# A minibinder against a putative transcriptional regulator from Thermococci

Target sequence: MPDLDEIDREILLLLKDNARMSLTDIAKKVGLSVMGVKNRIKKLEERGIIEGYSANISLSRLGYDIMAFVEISVEARVRREVAEALQKRKEVIELYEVTGTCDFMAKIVVRNMEELREFLAITLAKMEGIISTQTLLIIRNYRIKFDKLL

Starting binder, 64 residues: MSDDMEELELEFEDFDEFFKYMDIFFEFFKKGKIKIIVRQEGGKYRIIVWIKKEFLEEVLKKLK

In silico complex, binder last:
Amino acid sequence: MPDLDEIDREILLLLKDNARMSLTDIAKKVGLSVMGVKNRIKKLEERGIIEGYSANISLSRLGYDIMAFVEISVEARVRREVAEALQKRKEVIELYEVTGTCDFMAKIVVRNMEELREFLAITLAKMEGIISTQTLLIIRNYRIKFDKLL
Amino acid sequence: MSDDMEELELEFEDFDEFFKYMDIFFEFFKKGKIKIIVRQEGGKYRIIVWIKKEFLEEVLKKLK
């Protein structure tokens, strides 16, 4: 169980909002020396609380205008193989193994209907071990922050 | 669900025919006139469409 104090929580909030914030600016905001902040961030990384850093990239501005959730049911014997194959697809940007009426929930993005056609025809219809799929086109993404949990 | 929508379900065994209809429906989807779900199971393809009632005749006309 992570043992976080209020300073650790504030550092997480600051980095979640702007991971390029300087150690100097973080130190000013939390009332520590730069080295103190550096050491706390290092410990958060070593404990796996900070898993990494990446940019938020707008796929719509890159021309990926079609998003969908795909519910996927697979034969039990090949579940792992199907999961591995799905993870290699460029169109699959999120993949979850779930409980319920399907085995996986994937989020896909494609640029247009021609690419959606290719994904459905080649990737899902021909992938061995898939029993069924259900594709739900995404109308709107509300992009909600989870910073209220920190 | 009861927000002035009519439901249509189409089933195909031929992928090219299925996707021809998908192309038609996608134009209405982009305009906010329909909602759509696509299912694939056992070599069959299903399109389930919910059409706003004011656009039902327009959509049906394109399907012939």

The site on the regulator combines a helix bearing Met113, Leu116, Arg117, Leu120 and Ala121 with a strand running from Ile131 to Leu137, flanked by Ile66 and Ile139. The binder lays its first helix across this largely nonpolar surface and pairs its second strand with the target's. Below, residues numbered up to 64 are the binder's, and higher numbers are the target's.

All structures and effects come from a predictive model and may not reflect real binding. Each mutant is compared with its parent, the best design so far.

## The helix face and the paired strands

Per the model, Asp16 to Leu with Val38 to Lys probably lowers affinity sharply. In the parent, Asp16 forms a salt bridge with the target's Arg117, and Val38 makes a backbone hydrogen bond to Thr135. The mutant cannot be placed reliably. Leucine cannot form the salt bridge, and lysine may bring a charge into nonpolar surroundings, so either could be responsible.

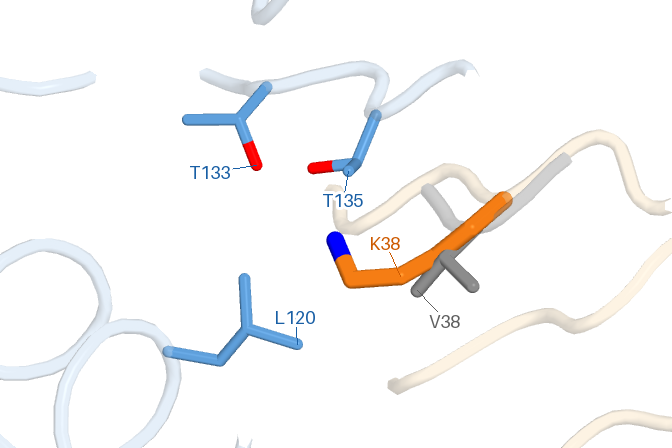
Val38 to Lys, overlaid on the parent's pose near Leu120, Thr133 and Thr135, with the old side chain gray, the new one orange and target residues blue. The close-ups each come from a single predicted structure, whose polar contacts are dashed; only those that persist from model to model count as bonds in the text.

With Met22 to Phe and Val38 to Tyr, the modelled complex seems more loosely bound. Phe22 reaches beyond Met113 to Leu116 and Leu137, while Tyr38 keeps the backbone bond and rests against Leu120 and Thr135. The binder's Phe19, however, loses Leu116. The added rings may crowd the interface despite their extra contacts.

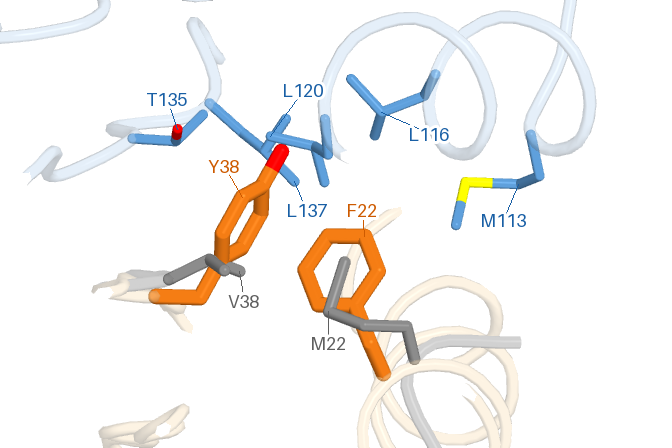
Val38 to Tyr and Met22 to Phe, with the target's Met113, Leu116, Leu120, Thr135 and Leu137.

For Phe19 to Trp, Lys35 to Arg and Gln40 to Met together, predicted binding improves. Trp19 retains Met113, Leu116 and Arg117 and extends to Leu120, which the binder's Phe15 gives up. Arg35 lies against Ile139 as lysine did. Met40 forfeits glutamine's hydrogen bond to the Leu120 backbone but still touches that residue and pairs with Thr133. Better nonpolar cover of Leu120 is a plausible explanation, though no single mutation can be credited. This mutant becomes the parent.

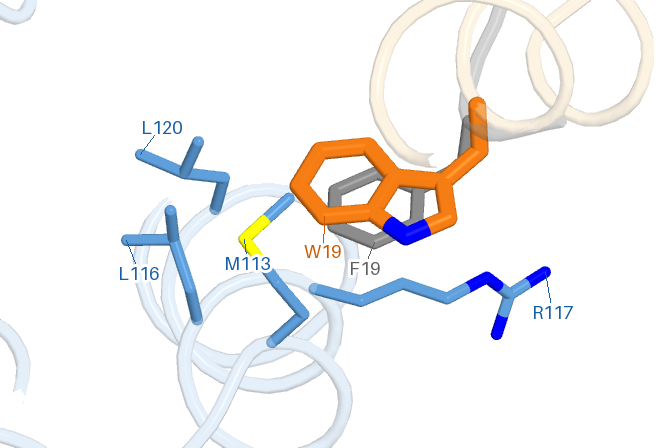
Phe19 to Trp, with the target's Met113, Leu116, Arg117 and Leu120.

In terms of predicted binding, Phe26 to His with Met40 to Leu is a step backward. The smaller, more polar histidine holds Ile66 and Met113 but no longer reaches Leu137. Leu40 keeps the backbone bond to Thr133 and loses Leu120. Both mutations withdraw contact from a target leucine, which may account for the loss.

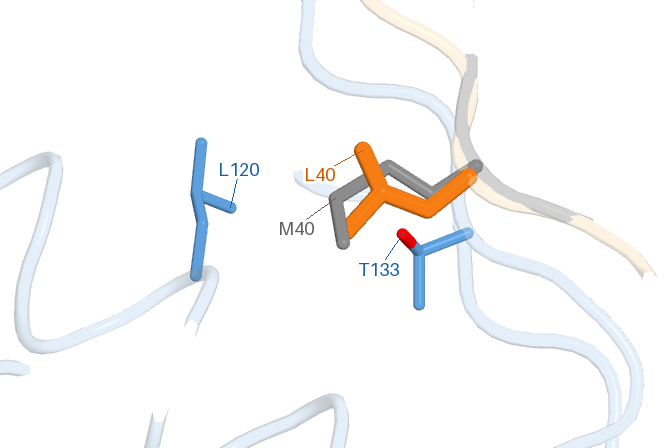
Met40 to Leu, with the target's Leu120 and Thr133.

Asp16 to Glu with Val38 to Leu yields a computed gain over the parent. Glu16 preserves the salt bridge to Arg117 on a longer side chain. Leu38 preserves the backbone bond to Thr135 and adds side-chain contact with it. Each mutation keeps the original chemistry while extending its reach, perhaps giving a closer fit. Both are carried forward.

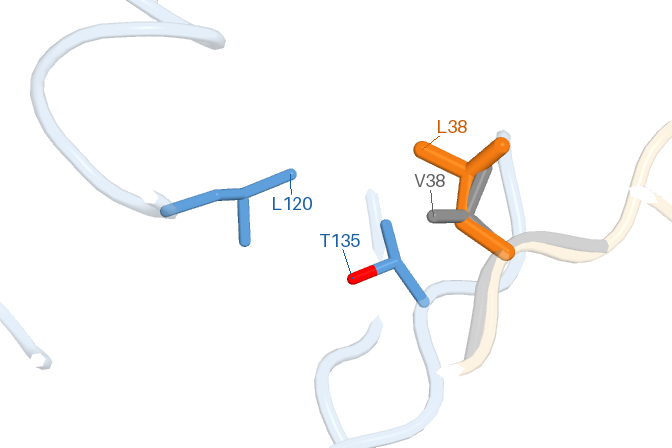
Val38 to Leu, with the target's Leu120 and Thr135.

Met22 to Ala with Phe26 to Tyr probably boosts affinity, according to the model. Alanine only grazes Met113, which methionine had leaned against. Tyr26 meets Ile66, Met113 and Leu137 just as phenylalanine did, and the binder's Leu38 loses its side-chain contact with Thr135. These contacts do not explain the gain. The mutant, with both changes, is the new parent.

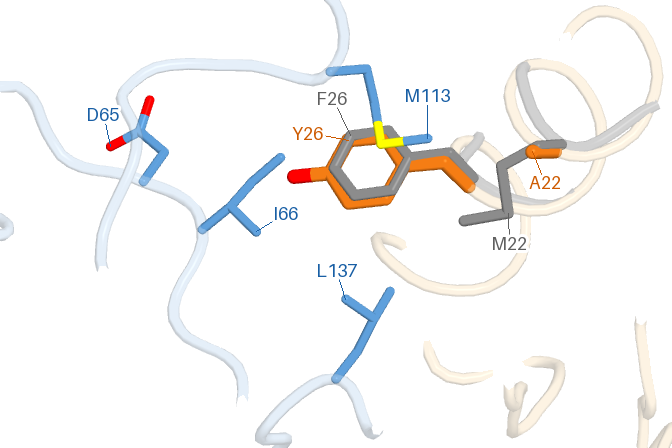
Phe26 to Tyr and Met22 to Ala, with the target's Asp65, Ile66, Met113 and Leu137.

## Around the target's Leu116 and Leu120

With Leu38 to His, Arg39 to Val and Met40 to Asn, the predicted complex seems far more loosely bound. The backbone bonds to Thr135 and Thr133 survive, and Val39 sits against Gln134, which arginine only brushed. Asn40, however, loses Leu120. Strand pairing alone appears insufficient, and polar side chains at 38 and 40 may be poor partners for this nonpolar patch.

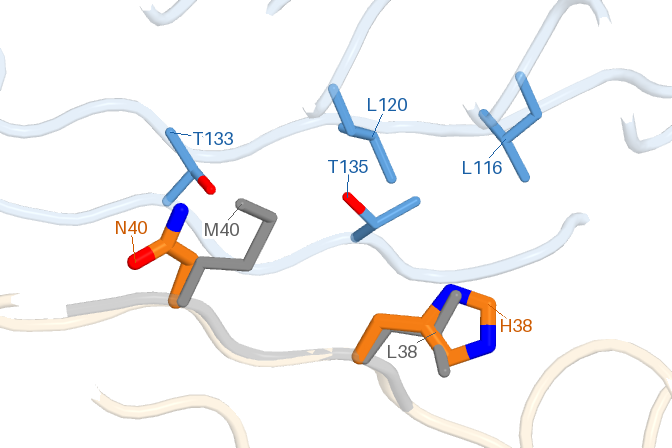
Leu38 to His and Met40 to Asn, with the target's Leu116, Leu120, Thr133 and Thr135.

For Trp19 to Val with Leu38 to Gly, predicted binding is greatly weakened, and the model finds no dependable arrangement of the complex. Valine is too small to cover the span from Met113 to Leu120 as tryptophan does. Glycine can still make backbone bonds, but its flexibility may destabilize the strand that pairs with Thr135.

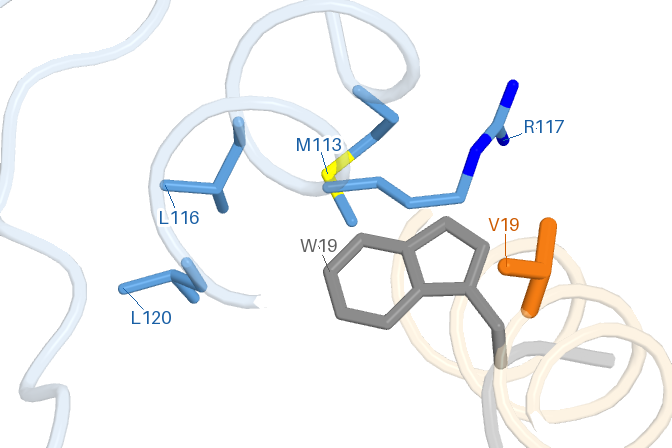
Trp19 to Val, with the target's Met113, Leu116, Arg117 and Leu120.

Trp19 to Tyr with Ala22 to Gln is a large step backward in modelled binding. Again the binder's placement is uncertain, so new contacts cannot be read. The starting design docks with phenylalanine at 19 and methionine at 22, so size alone is an unlikely cause. Bringing a hydroxyl and an amide close to Met113 and the neighbouring leucines may be the difficulty.

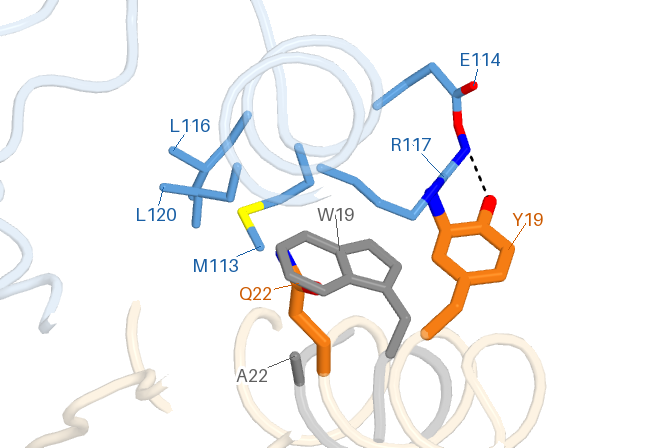
Trp19 to Tyr and Ala22 to Gln, with the target's Met113, Glu114, Leu116, Arg117 and Leu120.

## Along the target's strand

For Phe29 to Leu with Met40 to Ile, the computed result is near parity with the parent, which is retained. Leu29 keeps Leu137 and Ile139, suggesting that a ring is dispensable here. Ile40 pairs with Thr133 but loses Leu120, while Tyr26 loses Leu137 and Arg35 loses Ile139. The contacts leave this tolerance unexplained, and they caution against blaming losses in other mutants on Leu120 or Leu137 alone.

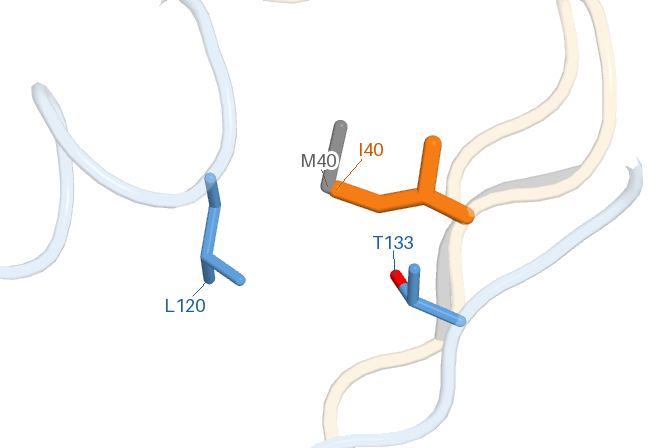
Met40 to Ile, with the target's Leu120 and Thr133.

Per the model, Asp3 to Pro with Arg39 to Lys probably leaves affinity about the same. Position 3 lies in a loop and makes no lasting contact with the target in either form. Lys39 lies against Gln134 and hydrogen bonds to it, where arginine was only glancing. Such a bond may be worth little if water can satisfy the same groups. Neither mutation is kept.

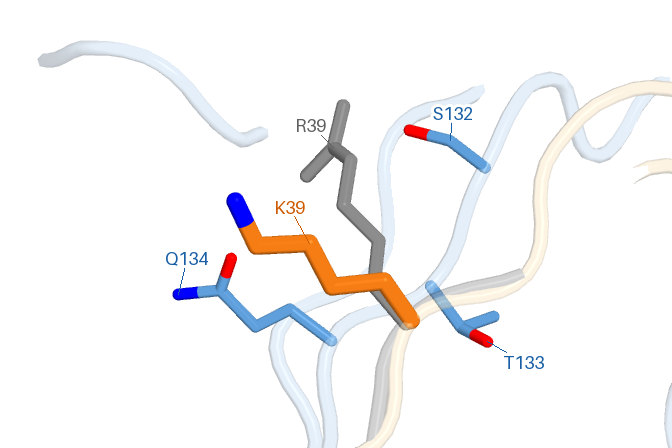
Arg39 to Lys, with the target's Ser132, Thr133 and Gln134.

## The Ile66, Leu137 and Ile139 patch and its neighbours

With Tyr26 to Arg and Arg35 to Tyr, the complex seems more loosely bound in the prediction. Tyr35 takes over the contact with Ile139. Arg26 keeps Ile66 and Met113 but loses Leu137, and a flexible, charged chain probably suits these nonpolar residues less well than a flat ring.

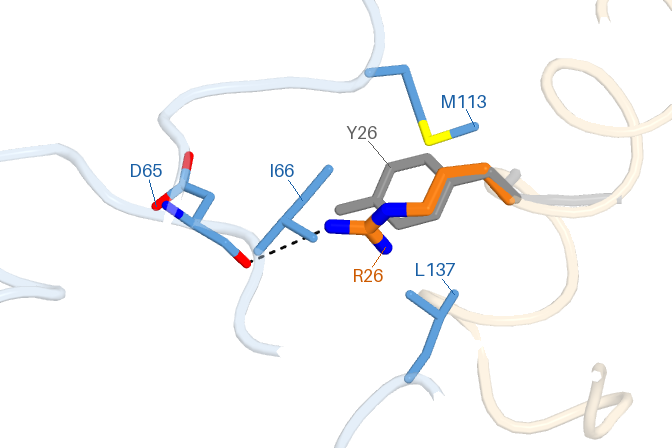
Tyr26 to Arg, with the target's Asp65, Ile66, Met113 and Leu137.

For Tyr26 to Leu, Arg35 to Leu and Met40 to Thr, predicted binding weakens. Leu26 retains only Met113, and Leu35 still meets Ile139. Thr40 trades Leu120 for Leu124 and adds hydrogen bonds to the backbone and side chain of Thr133. Met113 also gains the binder's Lys30 and loses Trp19, hinting that the binder's helix shifts. The new hydrogen bonds apparently do not offset the altered packing.

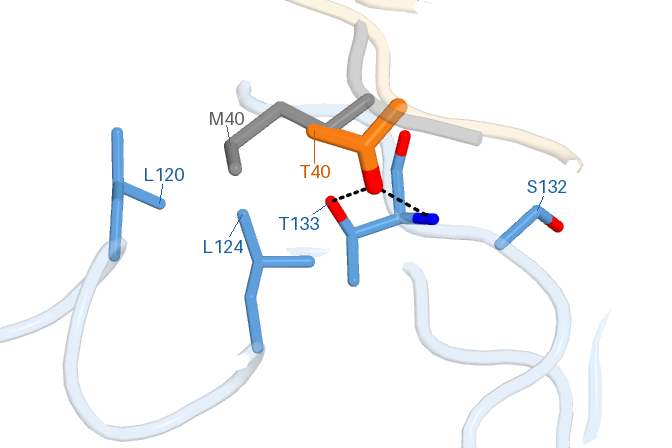
Met40 to Thr, with the target's Leu120, Leu124, Ser132 and Thr133.

In terms of modelled binding, Phe15 to Val with Ile36 to Leu is a step backward. Leu36 keeps Leu137, but Val15 falls short of Arg117 and Ala121, where the ring had rested. Arg117 switches its salt bridge from the binder's Glu16 to Asp23, and Trp19 loses Leu116. This suggests that Phe15 helps seat the helix, although the mutation is not tested alone.

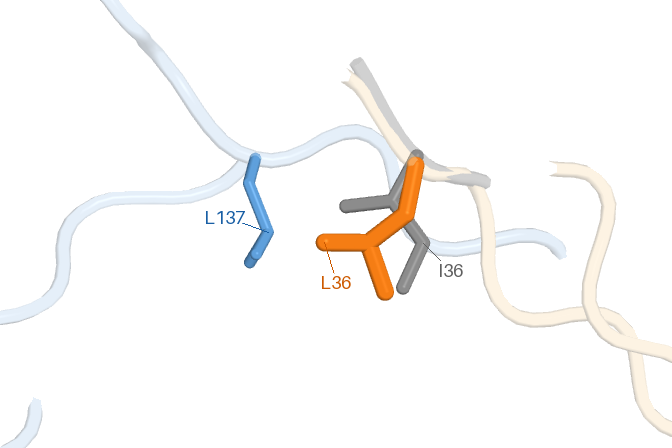
Ile36 to Leu, with the target's Leu137.

Tyr26 to Leu with Arg35 to Ile gives a large predicted loss relative to the parent. Leu26 touches Met113 and Leu137 but misses Ile66, and the shorter, branched Ile35 scarcely reaches Ile139. Met113 again exchanges Trp19 for Lys30. Both Leu26 mutants share this rearrangement and the loss of Ile66, which points to a role for the ring in positioning the helix.

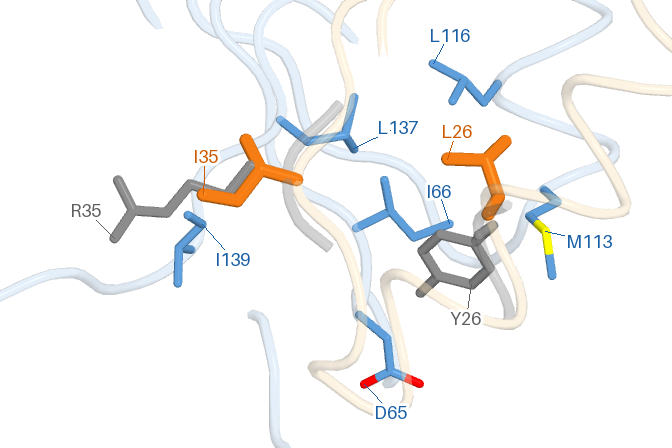
Tyr26 to Leu and Arg35 to Ile, with the target's Asp65, Ile66, Met113, Leu116, Leu137 and Ile139.

Ile36 to Met with Arg39 to Ala probably does not alter affinity appreciably, according to the model. Met36 maintains nonpolar contact with Leu137, and Ala39 skims Thr133 and Gln134 as arginine did. The long side chain at 39 thus seems to contribute little. The parent stands.

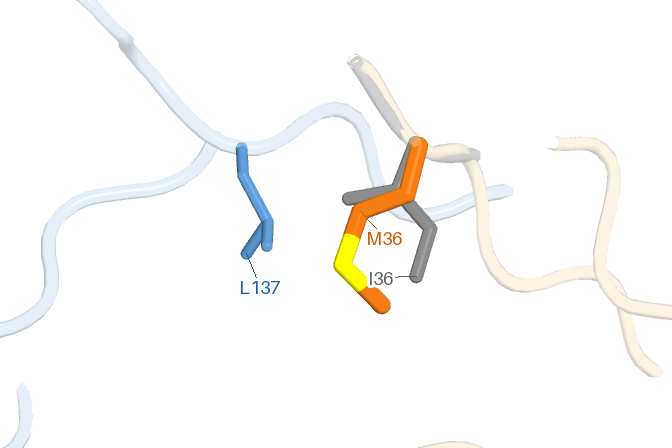
Ile36 to Met, with the target's Leu137.

## What the site asks of a binder

The best design carries Glu16, Trp19, Ala22, Tyr26, Arg35, Leu38 and Met40. It has a confidently modelled interface and is predicted to bind far better than the starting binder.

Final sequence: MSDDMEELELEFEDFEEFWKYADIFYEFFKKGKIRIILRMEGGKYRIIVWIKKEFLEEVLKKLK

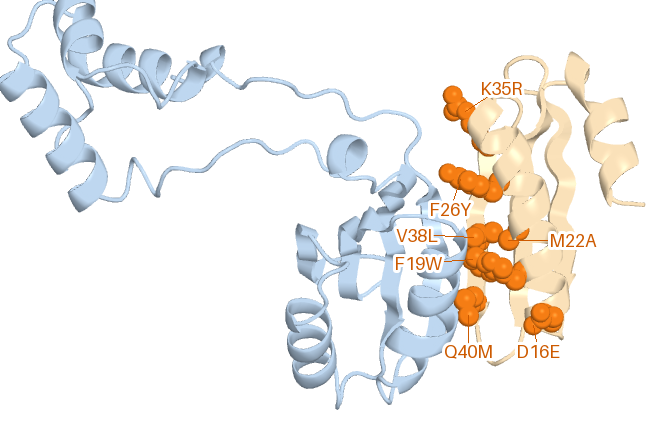
The final complex, with the target pale blue, the binder pale orange and side chains that differ from the start as orange spheres.

Because the mutations come in groups, preferences at single positions are inferences. On the binder's helix, the predictions favor large aromatics: Phe15 against the target's Arg117 and Ala121, Trp19 spanning Met113 to Leu120, and Tyr26 bridging Ile66, Met113 and Leu137. They also favor an acid at 16 for Arg117, and alanine suffices at 22.

On the binder's strand, they favor backbone pairing with Thr135 and Thr133, supported by nonpolar side chains: leucine at 38, and methionine or isoleucine at 40. Arg35 reaches Ile139, and Ile37 lies against Gln134 and Leu136. Position 29 accepts phenylalanine or leucine, 36 accepts isoleucine or methionine, and 39 appears permissive.

The predictions argue against shrinking the aromatic anchors, adding rings at 22 and 38 together, placing glycine at 38, or introducing polar side chains at 22, 38 and 40. Extra contacts and hydrogen bonds are not reliably rewarded when the surrounding nonpolar fit is disturbed.